The target was a T9SS type A sorting domain-containing protein from a Bacteroidota bacterium, or possibly one domain of it.

Target sequence: MYSIIDPEKTYDNANICLSQGILYRTQNNQISNSGFLIFPNPAYDNLHINFEIEDDQRATLLIQNGIGQVVQEEILMGSVKERIFNIQNLSNGVYTVKMRLNNEIIHQEKLVILR

Starting minibinder sequence: LLERLVRLFKRELPFLKGYVTEEELRAIVRQIIEIMSEPSLSKLSKDEVDTVRFARKDGIVIDFNVTKDLRLYVIKRDKNGNVIGADAIPLNQ

The predicted pose of the binder on its target:
Amino acid sequence: MYSIIDPEKTYDNANICLSQGILYRTQNNQISNSGFLIFPNPAYDNLHINFEIEDDQRATLLIQNGIGQVVQEEILMGSVKERIFNIQNLSNGVYTVKMRLNNEIIHQEKLVILR
Amino acid sequence: LLERLVRLFKRELPFLKGYVTEEELRAIVRQIIEIMSEPSLSKLSKDEVDTVRFARKDGIVIDFNVTKDLRLYVIKRDKNGNVIGADAIPLNQ
């Protein structure tokens, strides 16, 4: 069984029943539906961002603390698909990472910094 | 290969602890090894992955996403779809 009709819902491939759940495969997926992924999460000293925008576009990455203050701001160029940022100056806590394109927040994700 | 990747996952993916048993991890790694050897992997576009999904009975879902460059992106989501753990490791040592 090599084709997948709907990878989020498919049991078309052989399922393997394990003690705590079901293991199965899907093919031809994206890492996330939007191409936006931050890792590691929780993070320690560096944050990796995978993203996808048009090659000639620029976006802004915003990191906000728990009260909504922007504590770090970075430029994302569409010519690259990933960036690594040092976050050692941010204290432990829960943050929101937002990606802004054309004055619109197009992605956001919770980030936990834990040292 | 199996035992080496199991050790790698235990070392580099600690957020799996308590969510994946030893037996389950071995089954996951076996599926990843099969993906790594399949000719269809090289046919993926740069942004595509082949995924091994562990859908737990409690609604937590852990995706092991293999790129054609043999990078692994692991994403753990709660029952509401929120990411509660994520990391990336190379599979080609």

Every structure and binding verdict here was predicted by computation, and none was measured.

Predicted binding improved after the paired swaps F54Y and Y73F. In the binder's first strand, Phe54 had rested against target Leu18 and the stretch from Gln20 to Leu23, whereas Tyr54 kept to Leu18, Gln20 and Gly21. In the third strand, Phe73 retained the old tyrosine's contacts with target Ile31 and Phe39 and added Leu37. A ring without a hydroxyl plausibly suited that nonpolar patch, although neither swap was tested alone. The mutant became the template, the design on which further swaps were made.

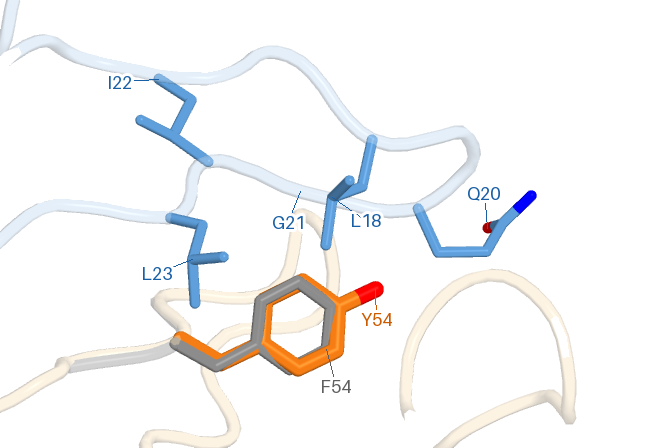
F54Y beside target Leu18 and Gln20 to Leu23, with the old side chain in gray, the new one in orange and target residues in blue. Each close-up shows one of several predicted models, with close polar atoms joined by dashes; the text follows the consensus of the predictions, so the two can differ.

R77K was neutral for predicted binding. Neither arginine nor lysine at this third-strand position made a steady contact with the target, so exchanging one long cation for another probably mattered little. The template was retained.

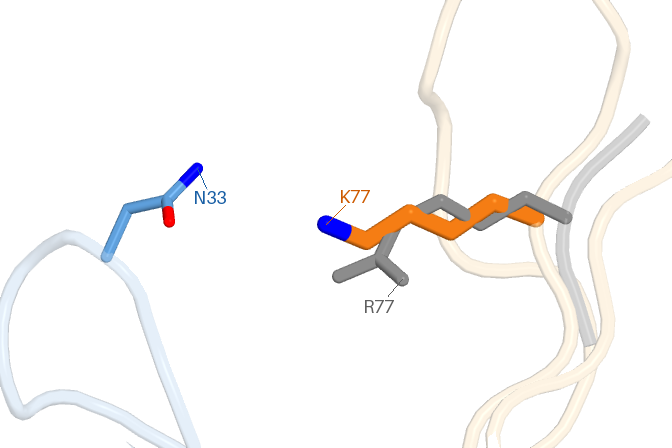
R77K near target Asn33.

The verdict on D87S was that binding would likely be much worse. Asp87, in the binder's fourth strand, had lain against target Pro40, and with serine there the complex could not be modelled with confidence. That modest contact did not explain so large an effect, and the swap was dropped.

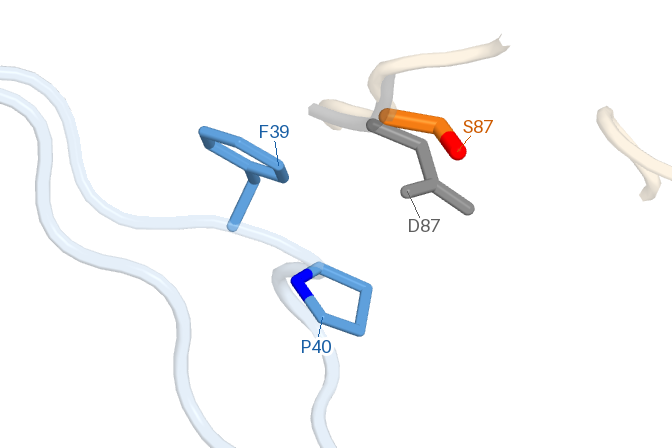
D87S laid onto the template's pose, with target Phe39 and Pro40.

Modelled binding remained comparable after I35V and E38D. Val35, in the binder's second helix, leaned on target Arg25 as isoleucine had, and Asp38 in the following loop preserved the salt bridge to the same arginine. Each side chain lost a carbon but kept its chemical character, which appeared to be enough. The template stayed as it was.

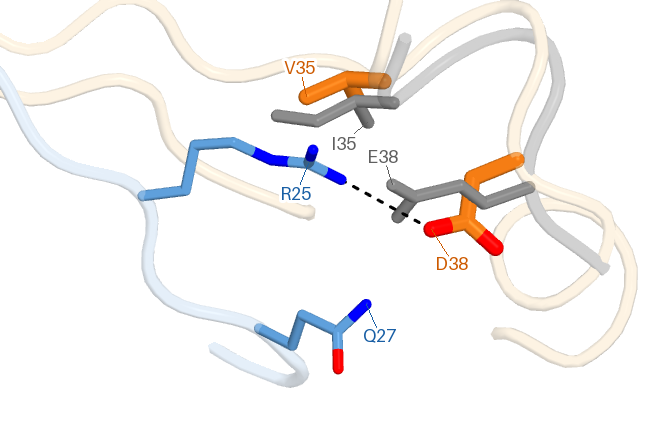
I35V and E38D with target Arg25 and Gln27.

The combination of D47F, R71Y and A86L was predicted to be unfavorable. In a binder loop, Phe47 removed a like-charge pairing with target Glu52, settled against that residue and Gly35, and formed a backbone hydrogen bond with Ile31. Tyr71 and Leu86, in the third and fourth strands, both reached target Phe39. However, the salt bridge from binder Arg71 to target Glu82 disappeared, as did that from binder Glu34 to target Arg25, while a new one joined binder Lys46 to target Glu52. The added nonpolar contact may not have repaid the lost ion pairs, and the mutant was set aside.

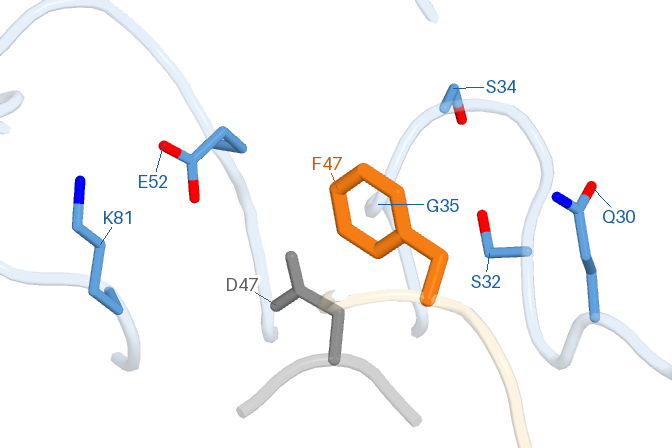
D47F among target Gln30, Ser32, Gly35, Glu52 and Lys81.

For D47Q, R53S and F73Y together, the forecast was weaker binding. Gln47 removed the like charge near target Glu52 but only grazed the surface. Ser53, in the first strand, kept the arginine's backbone hydrogen bond and contact with target Tyr24. Tyr73 gained a hydrogen bond to target Asn50 and lost touch with Leu37. No single swap could be blamed, but for a second time a mutant that neutralized Asp47 failed to displace the template.

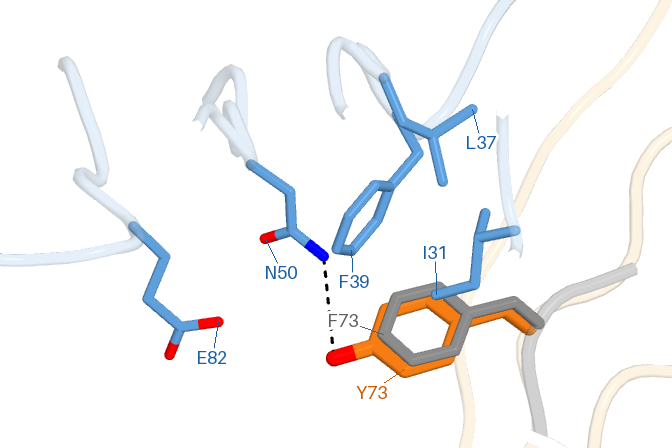
F73Y with target Ile31, Leu37, Phe39, Asn50 and Glu82.

Predicted binding deteriorated sharply after Y54E, and no reliable pose emerged. Tyr54 had covered target Leu18, Gln20 and Gly21 with its flat ring. Glutamate offered less nonpolar surface and a charge that is costly to shield from water, either of which could account for the loss. This lone swap marked position 54 as sensitive, and tyrosine was kept.

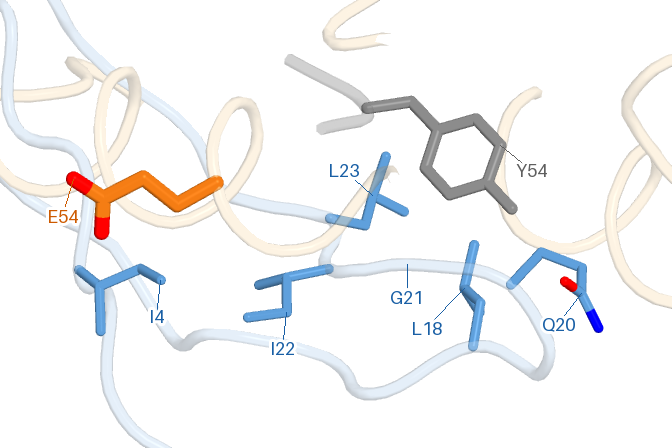
Y54E laid onto the template's pose, with target Ile4, Leu18 and Gln20 to Leu23.

R56K was computed to be neutral for binding. At this first-strand position, both side chains merely brushed target Gln20 and Gly21. Nearby, binder Tyr54 gained hydrogen bonds to the backbone of those residues and a contact with Ile22, but these brought no clear advantage, and the template was unchanged.

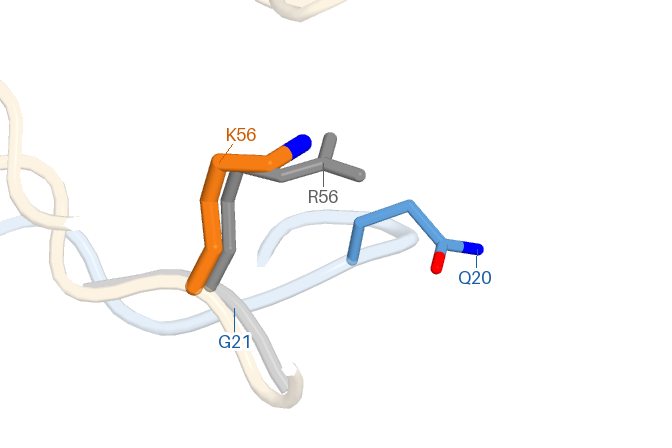
R56K beside target Gln20 and Gly21.

The outlook for T51E with R53H was much poorer predicted binding. Both first-strand residues kept their backbone hydrogen bonds, to target Thr26 and Tyr24 respectively. Glu51 even added a salt bridge to target Lys9, His53 extended onto Arg25 and Thr26, and both made new hydrogen bonds to Thr26. The contacts therefore did not explain the decline. One possibility was that losing threonine, a β-branched residue that favors strands, made the pairing less stable. The mutant was discarded.

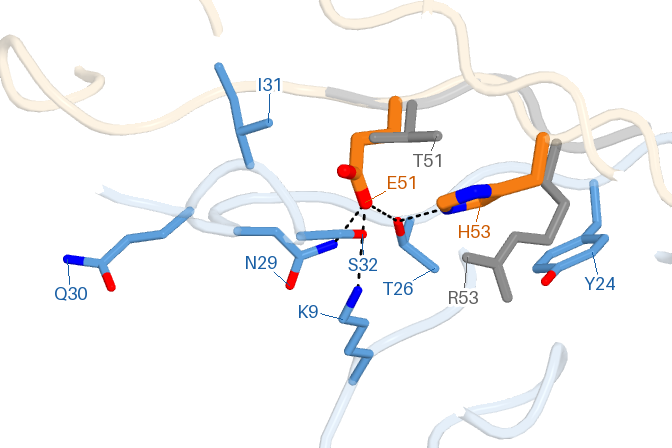
T51E and R53H with target Lys9, Tyr24, Thr26 and Asn29 to Ser32.

Modelled binding improved after N65D. In the binder's second strand, Asn65 had made no lasting contact, whereas Asp65 formed a hydrogen bond with the backbone of target Ser32. A carboxylate is a good acceptor for a backbone NH and may have helped to fix this target loop in place. Binder Ile75 also came to rest on Ser32, and binder Phe73 reached target Asn50, although binder Asp50 and Thr51 lost hydrogen bonds to target Asn28 and Asn29. The gain belonged to a single swap, and this mutant became the template.

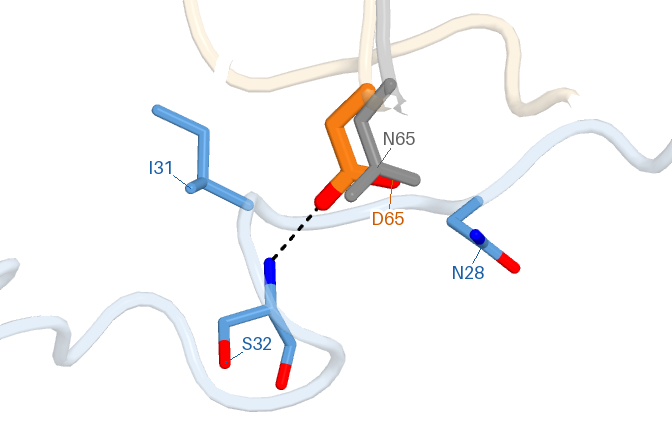
N65D with target Asn28, Ile31 and Ser32.

Taken together, Q31T, E48L and T51N were strongly unfavorable for predicted binding. In the template, Gln31 of the second helix touched target Ile16, Glu48 in a loop touched Asn29, and Thr51 paired with Thr26 while hydrogen bonding to Asn28. The mutant gave no trustworthy complex and was rejected. Threonine 51 had again been replaced in a badly faring mutant, though again in the company of other changes.

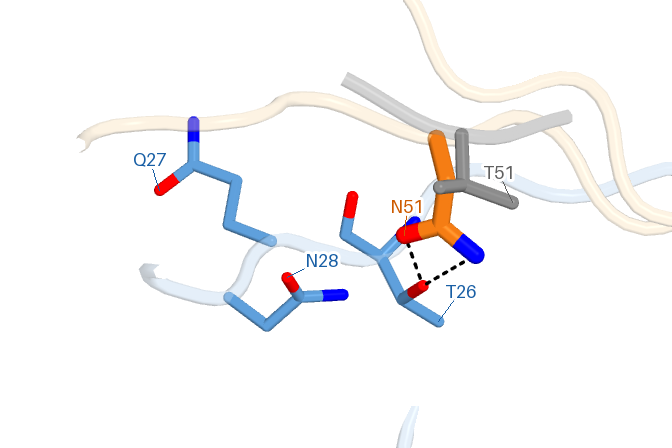
T51N with target Thr26, Gln27 and Asn28.

V49S, Y54L and K57P likewise pointed to far weaker predicted binding, with no dependable pose. Serine removed the nonpolar loop side chain that had met target Asn28 and Ile31, and leucine removed the ring over target Leu18, Gln20 and Gly21. Lys57, just past the first strand, had shared a backbone hydrogen bond with target Gln20, which proline could disturb because it lacks an amide hydrogen and constrains the chain. Any of these might have been responsible, and none was carried forward.

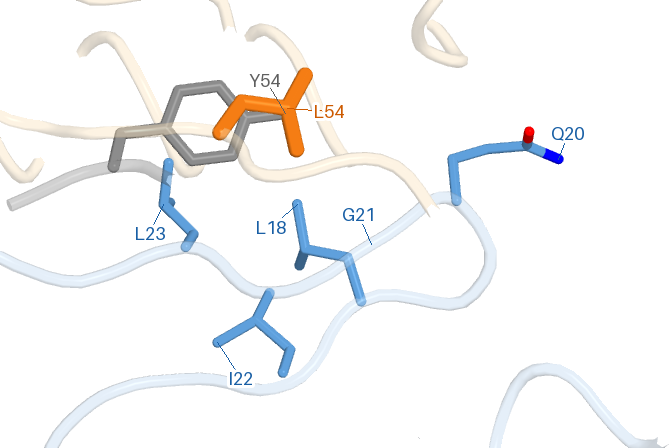
Y54L with target Leu18 and Gln20 to Leu23.

Computed binding fell steeply after E24R, E38Y and F73I, and the binder could no longer be placed with confidence. Glu24, in the second helix, had touched target Leu18 and hydrogen bonded to Ser19. Glu38 had supplied a salt bridge to target Arg25, which tyrosine could not replace. Phe73 had spanned target Ile31, Leu37, Phe39 and Asn50, a surface probably too broad for isoleucine. With three separate sites altered, the cause remained open, and the template stood.

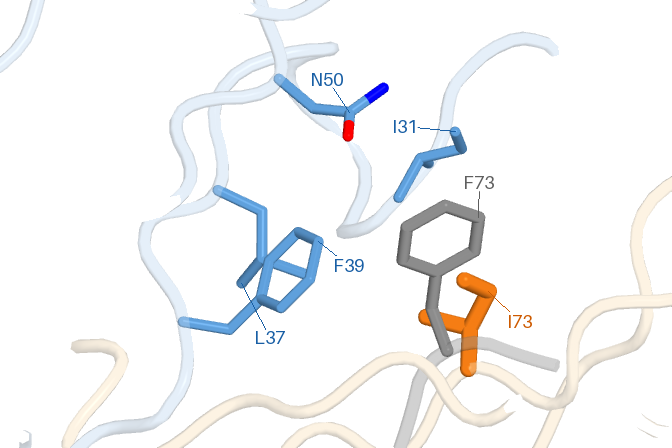
F73I laid onto the template's pose, with target Ile31, Leu37, Phe39 and Asn50.

E48D with R77F was predicted to be highly unfavorable and yielded no convincing pose. Glu48 had lain against target Asn29, and aspartate shortened its reach. In this template, Arg77 hydrogen bonded to both the side chain and the backbone of target Ser32. A nonpolar ring may have been ill suited to that polar loop, but its effect could not be separated from that of Asp48. Both swaps were dropped.

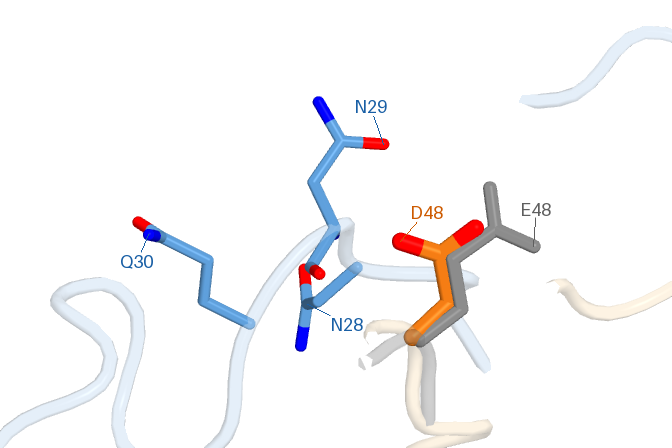
E48D laid onto the template's pose, with target Asn28, Asn29 and Gln30.

The call on V52H, R53M and A86N was again much worse predicted binding, without a credible complex. Val52 had sat against target Leu23 in the middle of the paired strand, where a bulkier, more polar histidine might fit poorly. Arg53 had lain along target Tyr24, and Ala86 had made a backbone hydrogen bond with Asn41. Methionine and asparagine could in principle keep the backbone bonds at those sites, which made His52 a plausible but unproven cause. The template was kept.

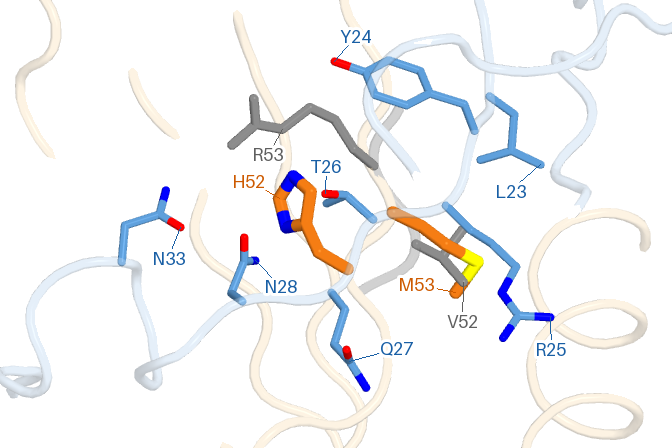
V52H and R53M laid onto the template's pose, with target Leu23 to Asn28 and Asn33.

Predicted binding deteriorated after K57F. Phe57 retained the lysine's backbone hydrogen bond and contact with target Gln20, and it spread onto Gly21 and Ile22. Elsewhere, however, binder Asp47 lost contact with target Glu52, binder Phe73 with target Asn50, and binder Arg77 with the backbone of target Ser32. A closer fit at one end of the interface may have come at the expense of the other, and lysine stayed.

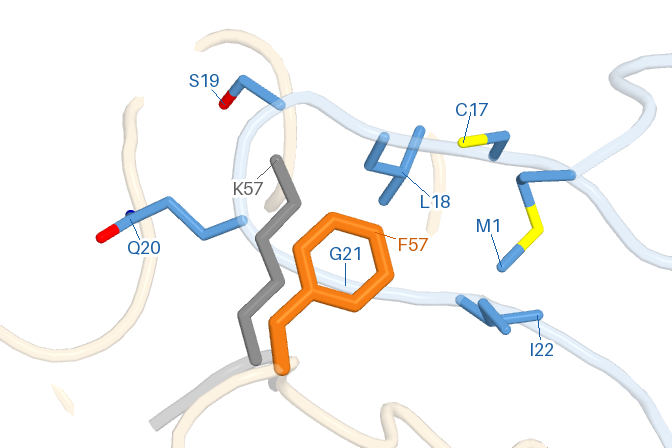
K57F with target Met1 and Cys17 to Ile22.

The combination of D50R, R77K and G85N was favorable for modelled binding, although the contacts did not show why. In the first strand, Arg50 gave up the aspartate's salt bridge to target Arg25 and only skimmed Asn29. Lys77 lost the arginine's hydrogen bonds to target Ser32, while Asn85, in the fourth strand, lightly touched Asn41 and Pro42. Even the contact between binder Asp87 and target Pro40 vanished. Replacing a flexible glycine might have steadied the binder's sheet, but no swap could be credited individually. This mutant became the template.

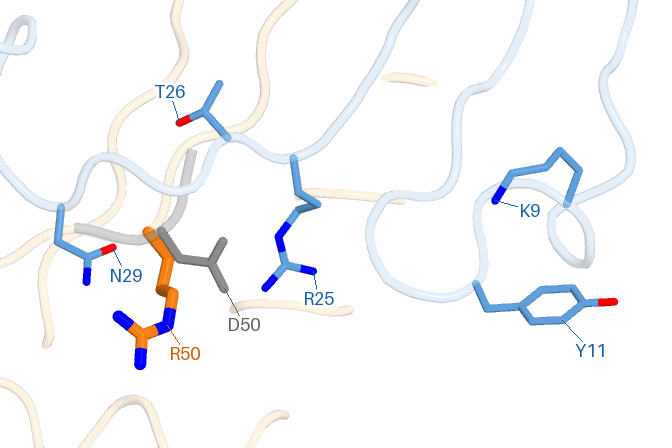
D50R with target Lys9, Tyr11, Arg25, Thr26 and Asn29.

For F73Y with A88G, the prediction was essentially no change in binding. Tyr73 still covered target Ile31, Leu37 and Phe39, though no longer Asn50, and Gly88 in the fourth strand retained only a trace of the alanine's contact with Phe39. The patch thus appeared able to accept either aromatic ring, and the template was retained.

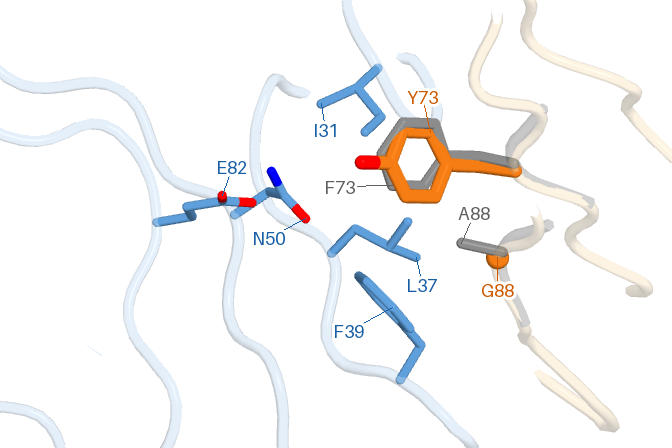
F73Y and A88G with target Ile31, Leu37, Phe39, Asn50 and Glu82.

The best design overall was that template, carrying F54Y, Y73F, N65D, D50R, R77K and G85N. It was predicted to bind far better than the starting design, and its interface was modelled with confidence.

Final sequence: LLERLVRLFKRELPFLKGYVTEEELRAIVRQIIEIMSEPSLSKLSKDEVRTVRYARKDGIVIDFDVTKDLRLFVIKKDKNGNVINADAIPLNQ

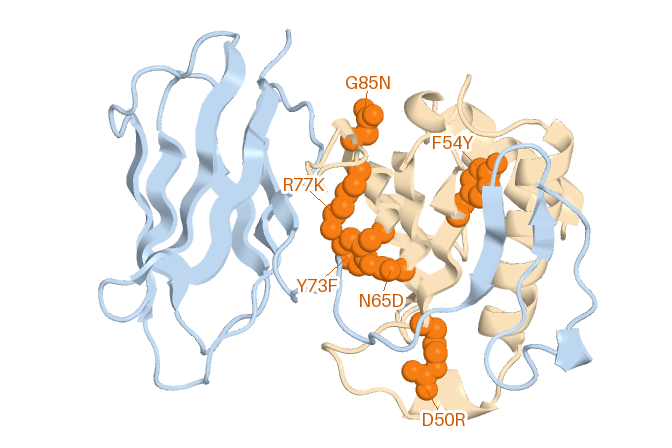
The final complex, with the target in pale blue, the binder in pale orange and the side chains that differ from the start as orange spheres.

The predictions favored a binder that paired its backbone with the target's, through binder Thr51, Arg53, Ala55 and Lys57 opposite target Thr26, Tyr24, Ile22 and Gln20, with binder Ala86 bonded to target Asn41. Around this framework they favored aromatic rings at binder position 54, over target Leu18 and Gln20 to Ile22, and at position 73, over target Ile31, Leu37 and Phe39. Compact nonpolar side chains completed the fit, with binder Ile28 and Val52 on target Leu23, binder Val49 on target Ile31 and binder Ile75 on target Leu37.

Among polar groups, the clearest predicted gain came from binder Asp65 facing the backbone of target Ser32. The best design also kept an acid at binder position 38 for target Arg25 and binder Arg71 for target Glu82, while binder Asp47, despite lying near target Glu52, paired with Lys81. Lysine served about as well as arginine at binder positions 56 and 77.

Single swaps argued against glutamate at binder position 54, serine at 87 and phenylalanine at 57. Combined swaps argued more tentatively against replacing Thr51, Val52 or Arg53, removing the ring at 73, or introducing proline at 57. Overall, the predictions favored preserving the strand pairing and its aromatic supports over simply adding contacts.